# Designing a minibinder against SsrA-binding protein

Target, SsrA-binding protein: MSGKLLLKNRRATYEYEIFKKFEAGIVLIGAEVKSLRAGSGSFFGSYVKLLSGEAYLLNAQITPYKFADNHDYDPKRTRKLLLHKKELAEIEELSTQKGRALIPLAFVLKDRNIKLEFAVARGKKQHDKRQDLKKKAQARDTAREMKGRW

Starting binder: SDDESIAEFVLNAAYAFQPEEIEEVIEELLKYSEEELERLLKKAIEVARDYAAEKQIPKIRRIFAEARRRKAAQ

The two are predicted to dock like this:
């Protein structure tokens, strides 16, 4: 991953087991580019969908840019993803397995273009989520103890 | 590469196809010589084919033609 992080789906690794990551171009309007460069948006409720041999990002919110004409702007509008033909074929194959979804991970700025990182993933069971939280809390407590006594 | 980055920038503008995005792309293209623009156009068409975006090639050509027209008028 070689670009400037603009927005991260912070809950993705908490909610999903990630199998393979992909990077796509994304069709944006200028106002959306400006909002994302300021980190203004949300992945809450978002997902990637394949339809008729094309890929789309759905339900991702890009905040209205305050200096733009926002009269007809839908912050959660569907956005087309740009992927090579070979990548589309691979993603289609990987995502047909039961229980798998395509989950956005981050917007990144790579040179002059904003890219979407996303993954083929599967939802974690409730038990697995609790184990992850417990492990993180334990690691934090251990690190604090080491600083204080070590 | 820089050529591929510019090609993707043009392709995004072709899909969005709104005045603001078109102007931003043209302003970037005006920074290049005629020889460089010819090379970039070839790259942009190659990238469009790689992305299965062949339907956008006419718009890509129009964007480059407008940039070349403005460059000639300077």

Nothing here was measured: every structure and outcome comes from a computational prediction.

## 1. Ile6→Glu/Phe9→Gln/Asp50→Asn

What happens when two hydrophobic residues in binder helix 1 turn polar and Asp50 in helix 3 loses its charge?

Prediction: The variant ranks lower than the starting design, which remains the reference, the best design so far. Ile6 and Phe9 originally lie against target Arg112. Glu6 now forms a salt bridge with it, and Gln9 hydrogen-bonds to target Asn113, but binder Asp2, Ser5 and Glu28 lose their polar links to Arg112. Asn50 keeps the backbone hydrogen bond with target Lys85. Disruption around Arg112 is a plausible cause, though no single substitution can be blamed.

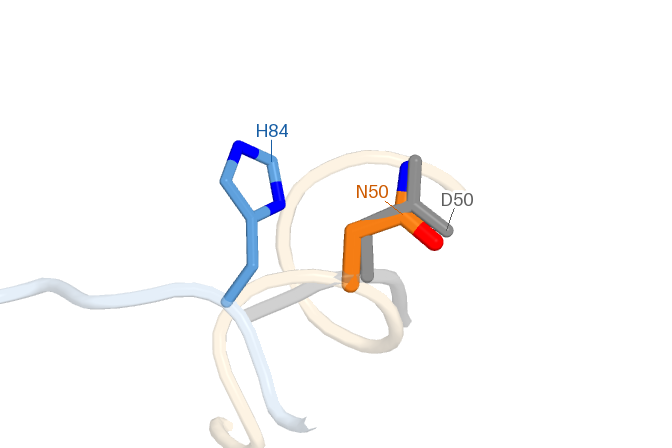
Asp50→Asn beside target His84, with the old side chain in gray, the new one in orange and the target in blue. Throughout, dashed lines are the polar contacts of just the one model drawn; the description keeps to bonds found in a majority of the models.

## 2. Glu54→Trp

How does a bulky aromatic fare in place of this helix 4 glutamate?

Prediction: It is expected to reduce affinity and is dropped. Glu54 pairs with the positive charge of target Lys85, whereas tryptophan finds no lasting partner. Binder Arg49 and Asp50 also lose their backbone hydrogen bonds to Lys85, suggesting that this whole edge loosens.

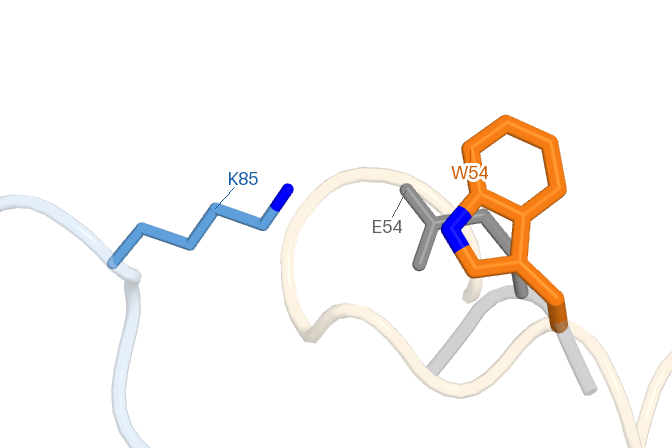
Glu54→Trp with target Lys85.

## 3. Tyr15→Gln

What follows from exchanging this helix 1 ring for an amide?

Prediction: The modelled interface deteriorates sharply, so Tyr15 stays. Its ring rests against target Val27, Lys80 and Leu82, while the glutamine variant cannot be placed reliably on the target. A smaller, polar side chain probably cannot cover this largely hydrophobic patch.

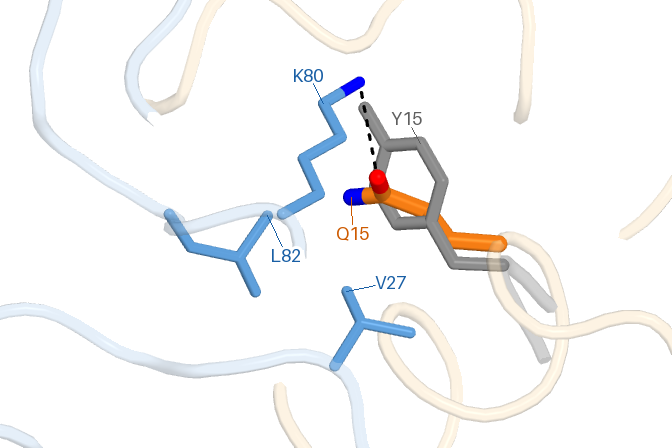
Tyr15→Gln with target Val27, Lys80 and Leu82.

## 4. Asn12→Glu

What does a negative charge do one helical turn before Tyr15?

Prediction: The variant ranks far lower and is discarded. Asn12 hydrogen-bonds to the backbone of target Leu28; with glutamate, no dependable binding arrangement emerges. A longer, charged side chain may be hard to bury against the backbone and hydrophobic residues here.

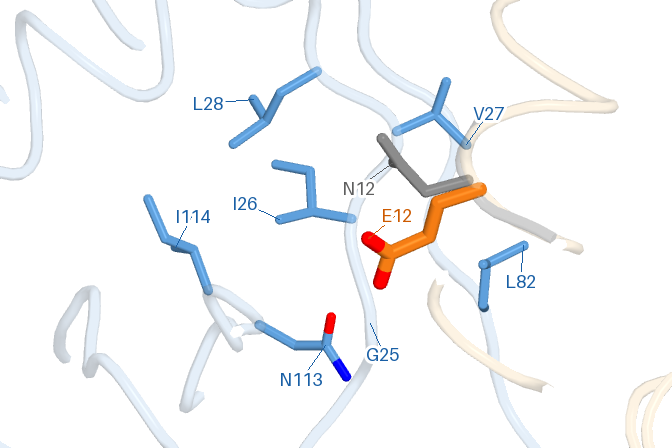
Asn12→Glu with target residues including Ile26, Val27, Leu28 and Leu82.

## 5. Glu21→Met/Glu28→Trp/Tyr51→Thr

What if two helix 2 glutamates become hydrophobic while a loop tyrosine shrinks?

Prediction: The combination is tolerated, ranking about level with the reference, and is not carried forward. Met21 touches target Ile29 and Gly30 but lacks glutamate's hydrogen bond to the Gly30 backbone. Trp28 lies against target Arg112 in place of a salt bridge. Where Tyr51 spans target Leu82, Leu83 and His84, Thr51 reaches only Leu83.

Elsewhere, binder Ala16 and Gln18 meet Ile29 and Glu4 bonds to His84, while Asp2 and Ser5 lose their links to Arg112 and Ala52 leaves target Lys85. Gains and losses may cancel.

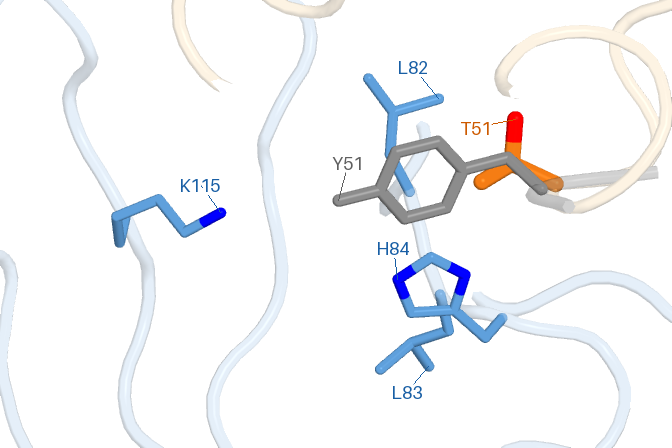
Tyr51→Thr with target Leu82, Leu83, His84 and Lys115.

## 6. Asp50→Asn

What does this helix 3 substitution do on its own?

Prediction: Expected affinity is essentially unchanged, and the reference keeps Asp50. Both residues bond to target Lys85 backbone to backbone, which needs no side-chain charge. This points to the helix 1 substitutions as the likelier problem in variant 1.

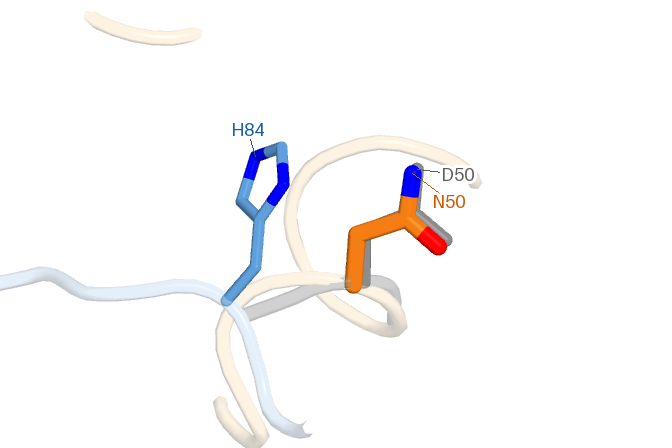
Asp50→Asn with target His84.

## 7. Glu8→Arg/Phe9→Tyr/Glu54→Tyr

How does a charge reversal in helix 1 combine with new tyrosines in helices 1 and 4?

Prediction: The set is predicted to be severely damaging and is dropped. In the reference, Glu8 touches target Asn113 and pairs with Lys115, Phe9 meets target Arg112, and Glu54 pairs with target Lys85. The variant's placement is too uncertain to assign contacts. Removing acidic partners of the lysines and putting arginine near one could be costly, but the effects cannot be separated.

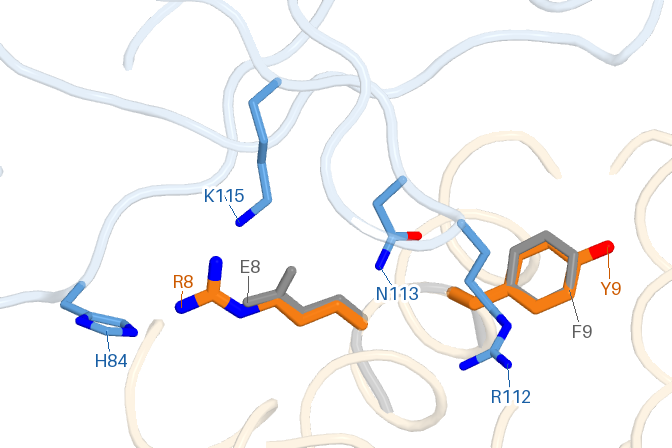
Glu8→Arg/Phe9→Tyr laid onto the reference's pose, with target His84, Arg112, Asn113 and Lys115.

## 8. Glu8→Gln

What if binder position 8 becomes neutral?

Prediction: The variant ranks about the same, and Glu8 is retained. A hydrogen bond to target Lys115 replaces the salt bridge, and the contact with target Asn113 goes. A neutral polar partner appears sufficient for this lysine.

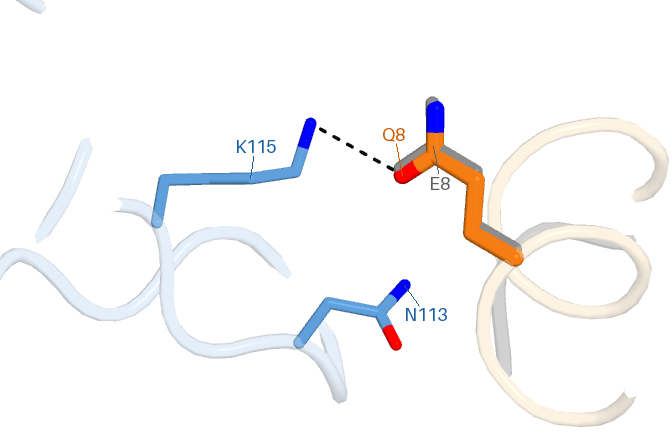
Glu8→Gln with target Asn113 and Lys115.

## 9. Ala52→Pro

How does proline fare in the loop between binder helices 3 and 4?

Prediction: The modelled interface improves, and this variant becomes the reference. Alanine touches only target Lys85, whereas proline also reaches Leu88. Binder Glu4 and Asp50 gain hydrogen bonds to target His84, with Asp50 also resting against it. The ring adds nonpolar surface and may hold the loop in a suitable shape.

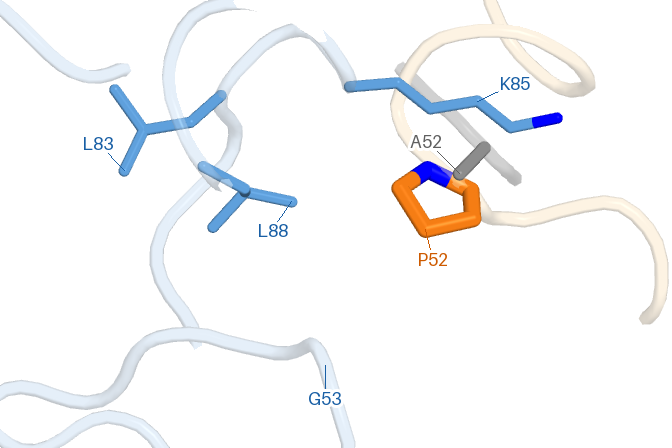
Ala52→Pro with target residues including Leu83, Lys85 and Leu88.

## 10. Glu21→Val

What comes of placing a short, branched hydrophobic residue in helix 2?

Prediction: It is expected to enhance affinity, and Val21 joins Pro52 in the reference. Valine keeps the contact with target Ile29 but gives up the hydrogen bond to the target Gly30 backbone, which binder Gln18 now supplies. Binder Ile6 also settles against target Arg112. Valine plausibly suits the nonpolar Ile29 better than a charged residue does.

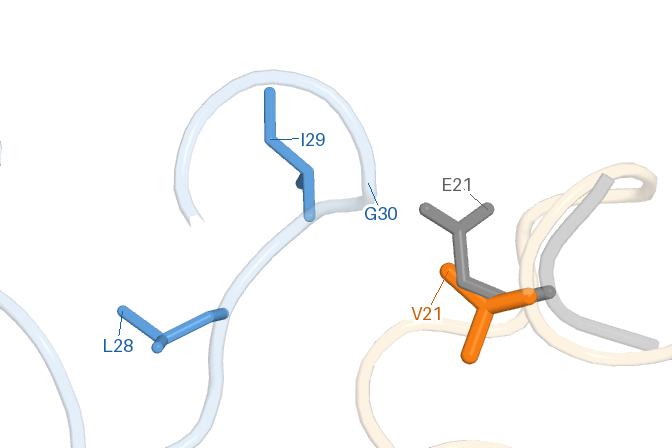
Glu21→Val with target Leu28, Ile29 and Gly30.

## 11. Asn12→Ala/Phe17→Gly/Val25→Ala

What happens when side chains shrink in helix 1, the following loop and helix 2?

Prediction: The variant ranks higher, and all three substitutions enter the reference. Ala12 loses asparagine's bond to the target Leu28 backbone and only grazes target Ile26, Val27 and Leu82. Binder positions 17 and 25 have no persistent target contact before or after. Target Asn113 now lies against binder Phe9 instead of Glu8.

These contacts do not clearly explain the gain, and no substitution can take sole credit. They do suggest that variant 4 suffers from glutamate's size or charge more than from a missing hydrogen bond.

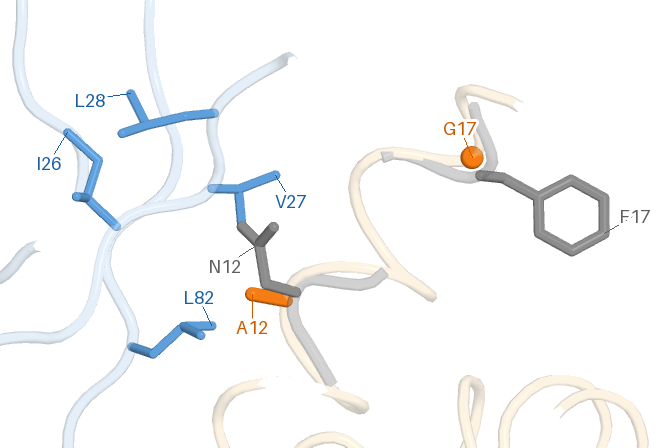
Asn12→Ala/Phe17→Gly with target Ile26, Val27, Leu28 and Leu82.

## 12. Ser5→Glu

What does a long acidic side chain do early in helix 1?

Prediction: The modelled interface deteriorates, so Ser5 stays. Serine hydrogen-bonds to target Arg112 and Asn113, while glutamate keeps only the bond from its backbone to Asn113. Binder Asp2 also loses its salt bridge with Arg112. Glutamate may be too long for this close-fitting network.

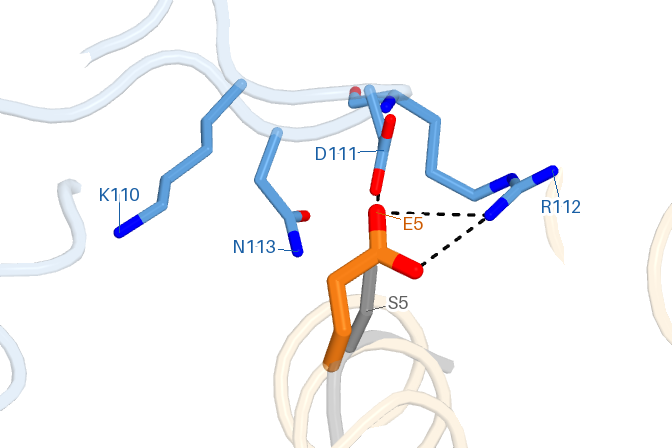
Ser5→Glu with target Lys110, Asp111, Arg112 and Asn113.

## 13. Ala67→Val

What is the effect of a branched side chain in helix 4?

Prediction: The variant ranks lower and is set aside. Neither residue makes sustained contact with the target, so the interface offers no explanation. Valine's weaker preference for helices might affect the binder's own fold.

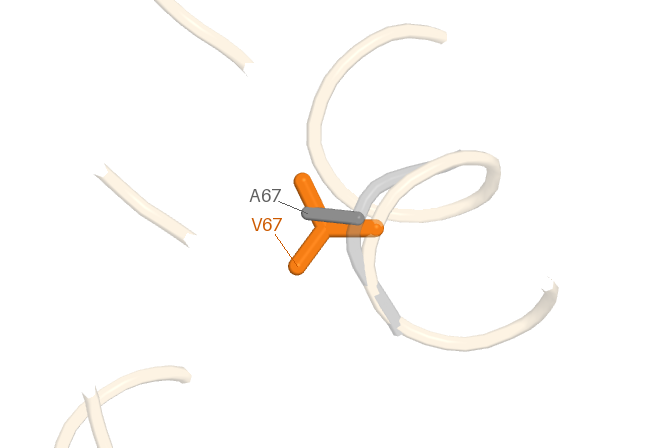
Ala67→Val, with no target residue near enough to draw.

## 14. Phe9→Gln

How does this helix 1 substitution from variant 1 behave alone in the current reference?

Prediction: It is expected to reduce affinity, and Phe9 is kept. The ring sits against target Arg112 and Asn113, which glutamine merely brushes. Binder Glu28 also stops packing against Arg112. A broad aromatic face probably supports the arginine better than a flexible amide does.

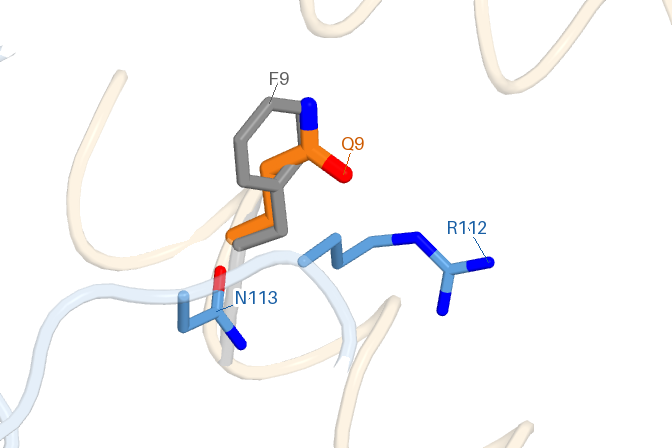
Phe9→Gln with target Arg112 and Asn113.

## 15. Ser5→Asp

What does the shorter acidic residue do at binder position 5?

Prediction: It is tolerated, with no clear change in rank, and the reference keeps serine. Aspartate preserves the hydrogen bonds to target Asn113, bonds to the backbone of target Arg112 and forms a salt bridge with its side chain. Binder Glu8 regains contact with Asn113. However, Asp5 also presses against the like-charged target Asp111, which may offset these gains. The contrast with glutamate suggests that length matters here.

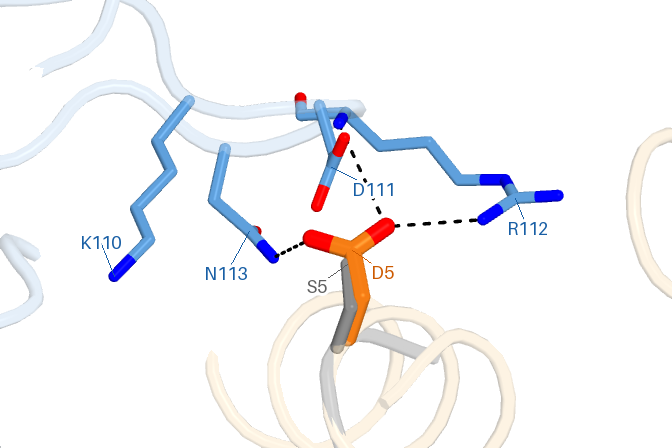
Ser5→Asp with target Lys110, Asp111, Arg112 and Asn113.

## 16. Arg68→Lys

What happens when one basic residue replaces another in helix 4?

Prediction: The ranking holds about steady, and the reference is unchanged. Neither side chain engages the target consistently, and the positive charge is conserved. Binder Asp2 comes near the similarly charged target Asp111 without evident cost.

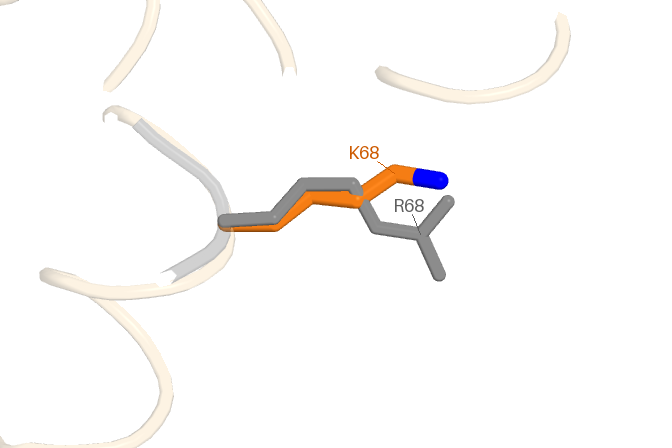
Arg68→Lys, with no target residue close enough to show.

## 17. Asp2→Leu

How does a hydrophobic residue fare at the start of helix 1?

Prediction: It is predicted to be damaging, so Asp2 remains. The salt bridge with target Arg112 gives way to a glancing contact, and binder Ile6 loses its hold on the same arginine. Leucine apparently offers too little packing to replace the charge pair.

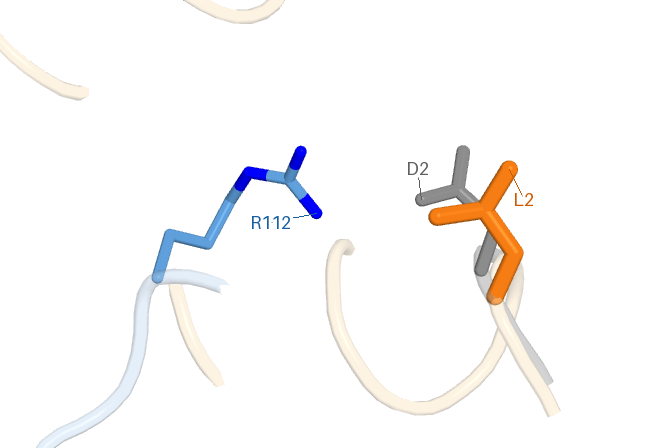
Asp2→Leu with target Arg112.

## The final design and what the target favors

The best design is variant 11, which carries Asn12→Ala/Phe17→Gly/Glu21→Val/Val25→Ala/Ala52→Pro. It ranks far higher than the start, and its interface is predicted with confidence.

Final binder: SDDESIAEFVLAAAYAGQPEVIEEAIEELLKYSEEELERLLKKAIEVARDYPAEKQIPKIRRIFAEARRRKAAQ

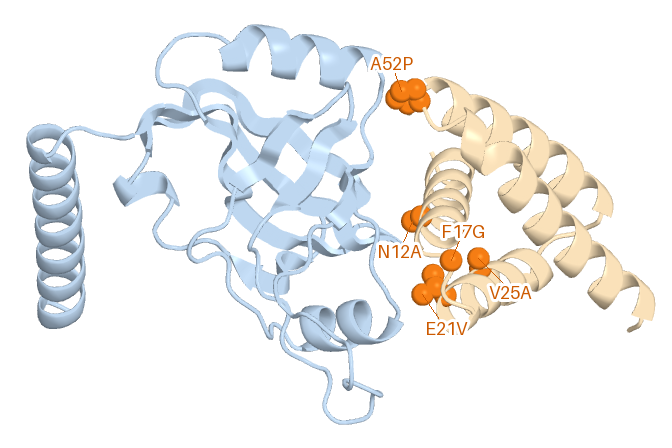
The final complex, with the target in pale blue, the binder in pale orange and side chains that differ from the start as orange spheres.

Around target Arg112 and Asn113, the predictions favor a mixture of charge pairing and packing: acidic residues at binder positions 2 and 28, hydrophobic Ile6, aromatic Phe9, and a short polar residue, serine or aspartate, at position 5. The evidence for positions 6 and 28 is weaker, since they change only in combinations. Target Lys115 accepts either glutamate or glutamine at binder position 8.

Across target Val27, Ile29 and Leu82, they favor nonpolar cover from binder Leu11, Val21 and especially the Tyr15 ring. Alanine fits at position 12, at least alongside Gly17 and Ala25. At the rim, binder Gln18 bonds to the target Gly30 backbone, and Glu20 pairs with target Lys34.

Along target Leu82 to Leu88, they favor backbone hydrogen bonds from binder positions 49 and 50, packing from Tyr51 and proline at position 52, with Glu4 bonding to target His84.

The predictions argue against glutamate at binder positions 5 or 12, glutamine in place of the rings at 9 or 15, leucine at 2 and valine at 67. Tryptophan at 54 is also disfavored, although the Glu54 salt bridge does not persist in the final model.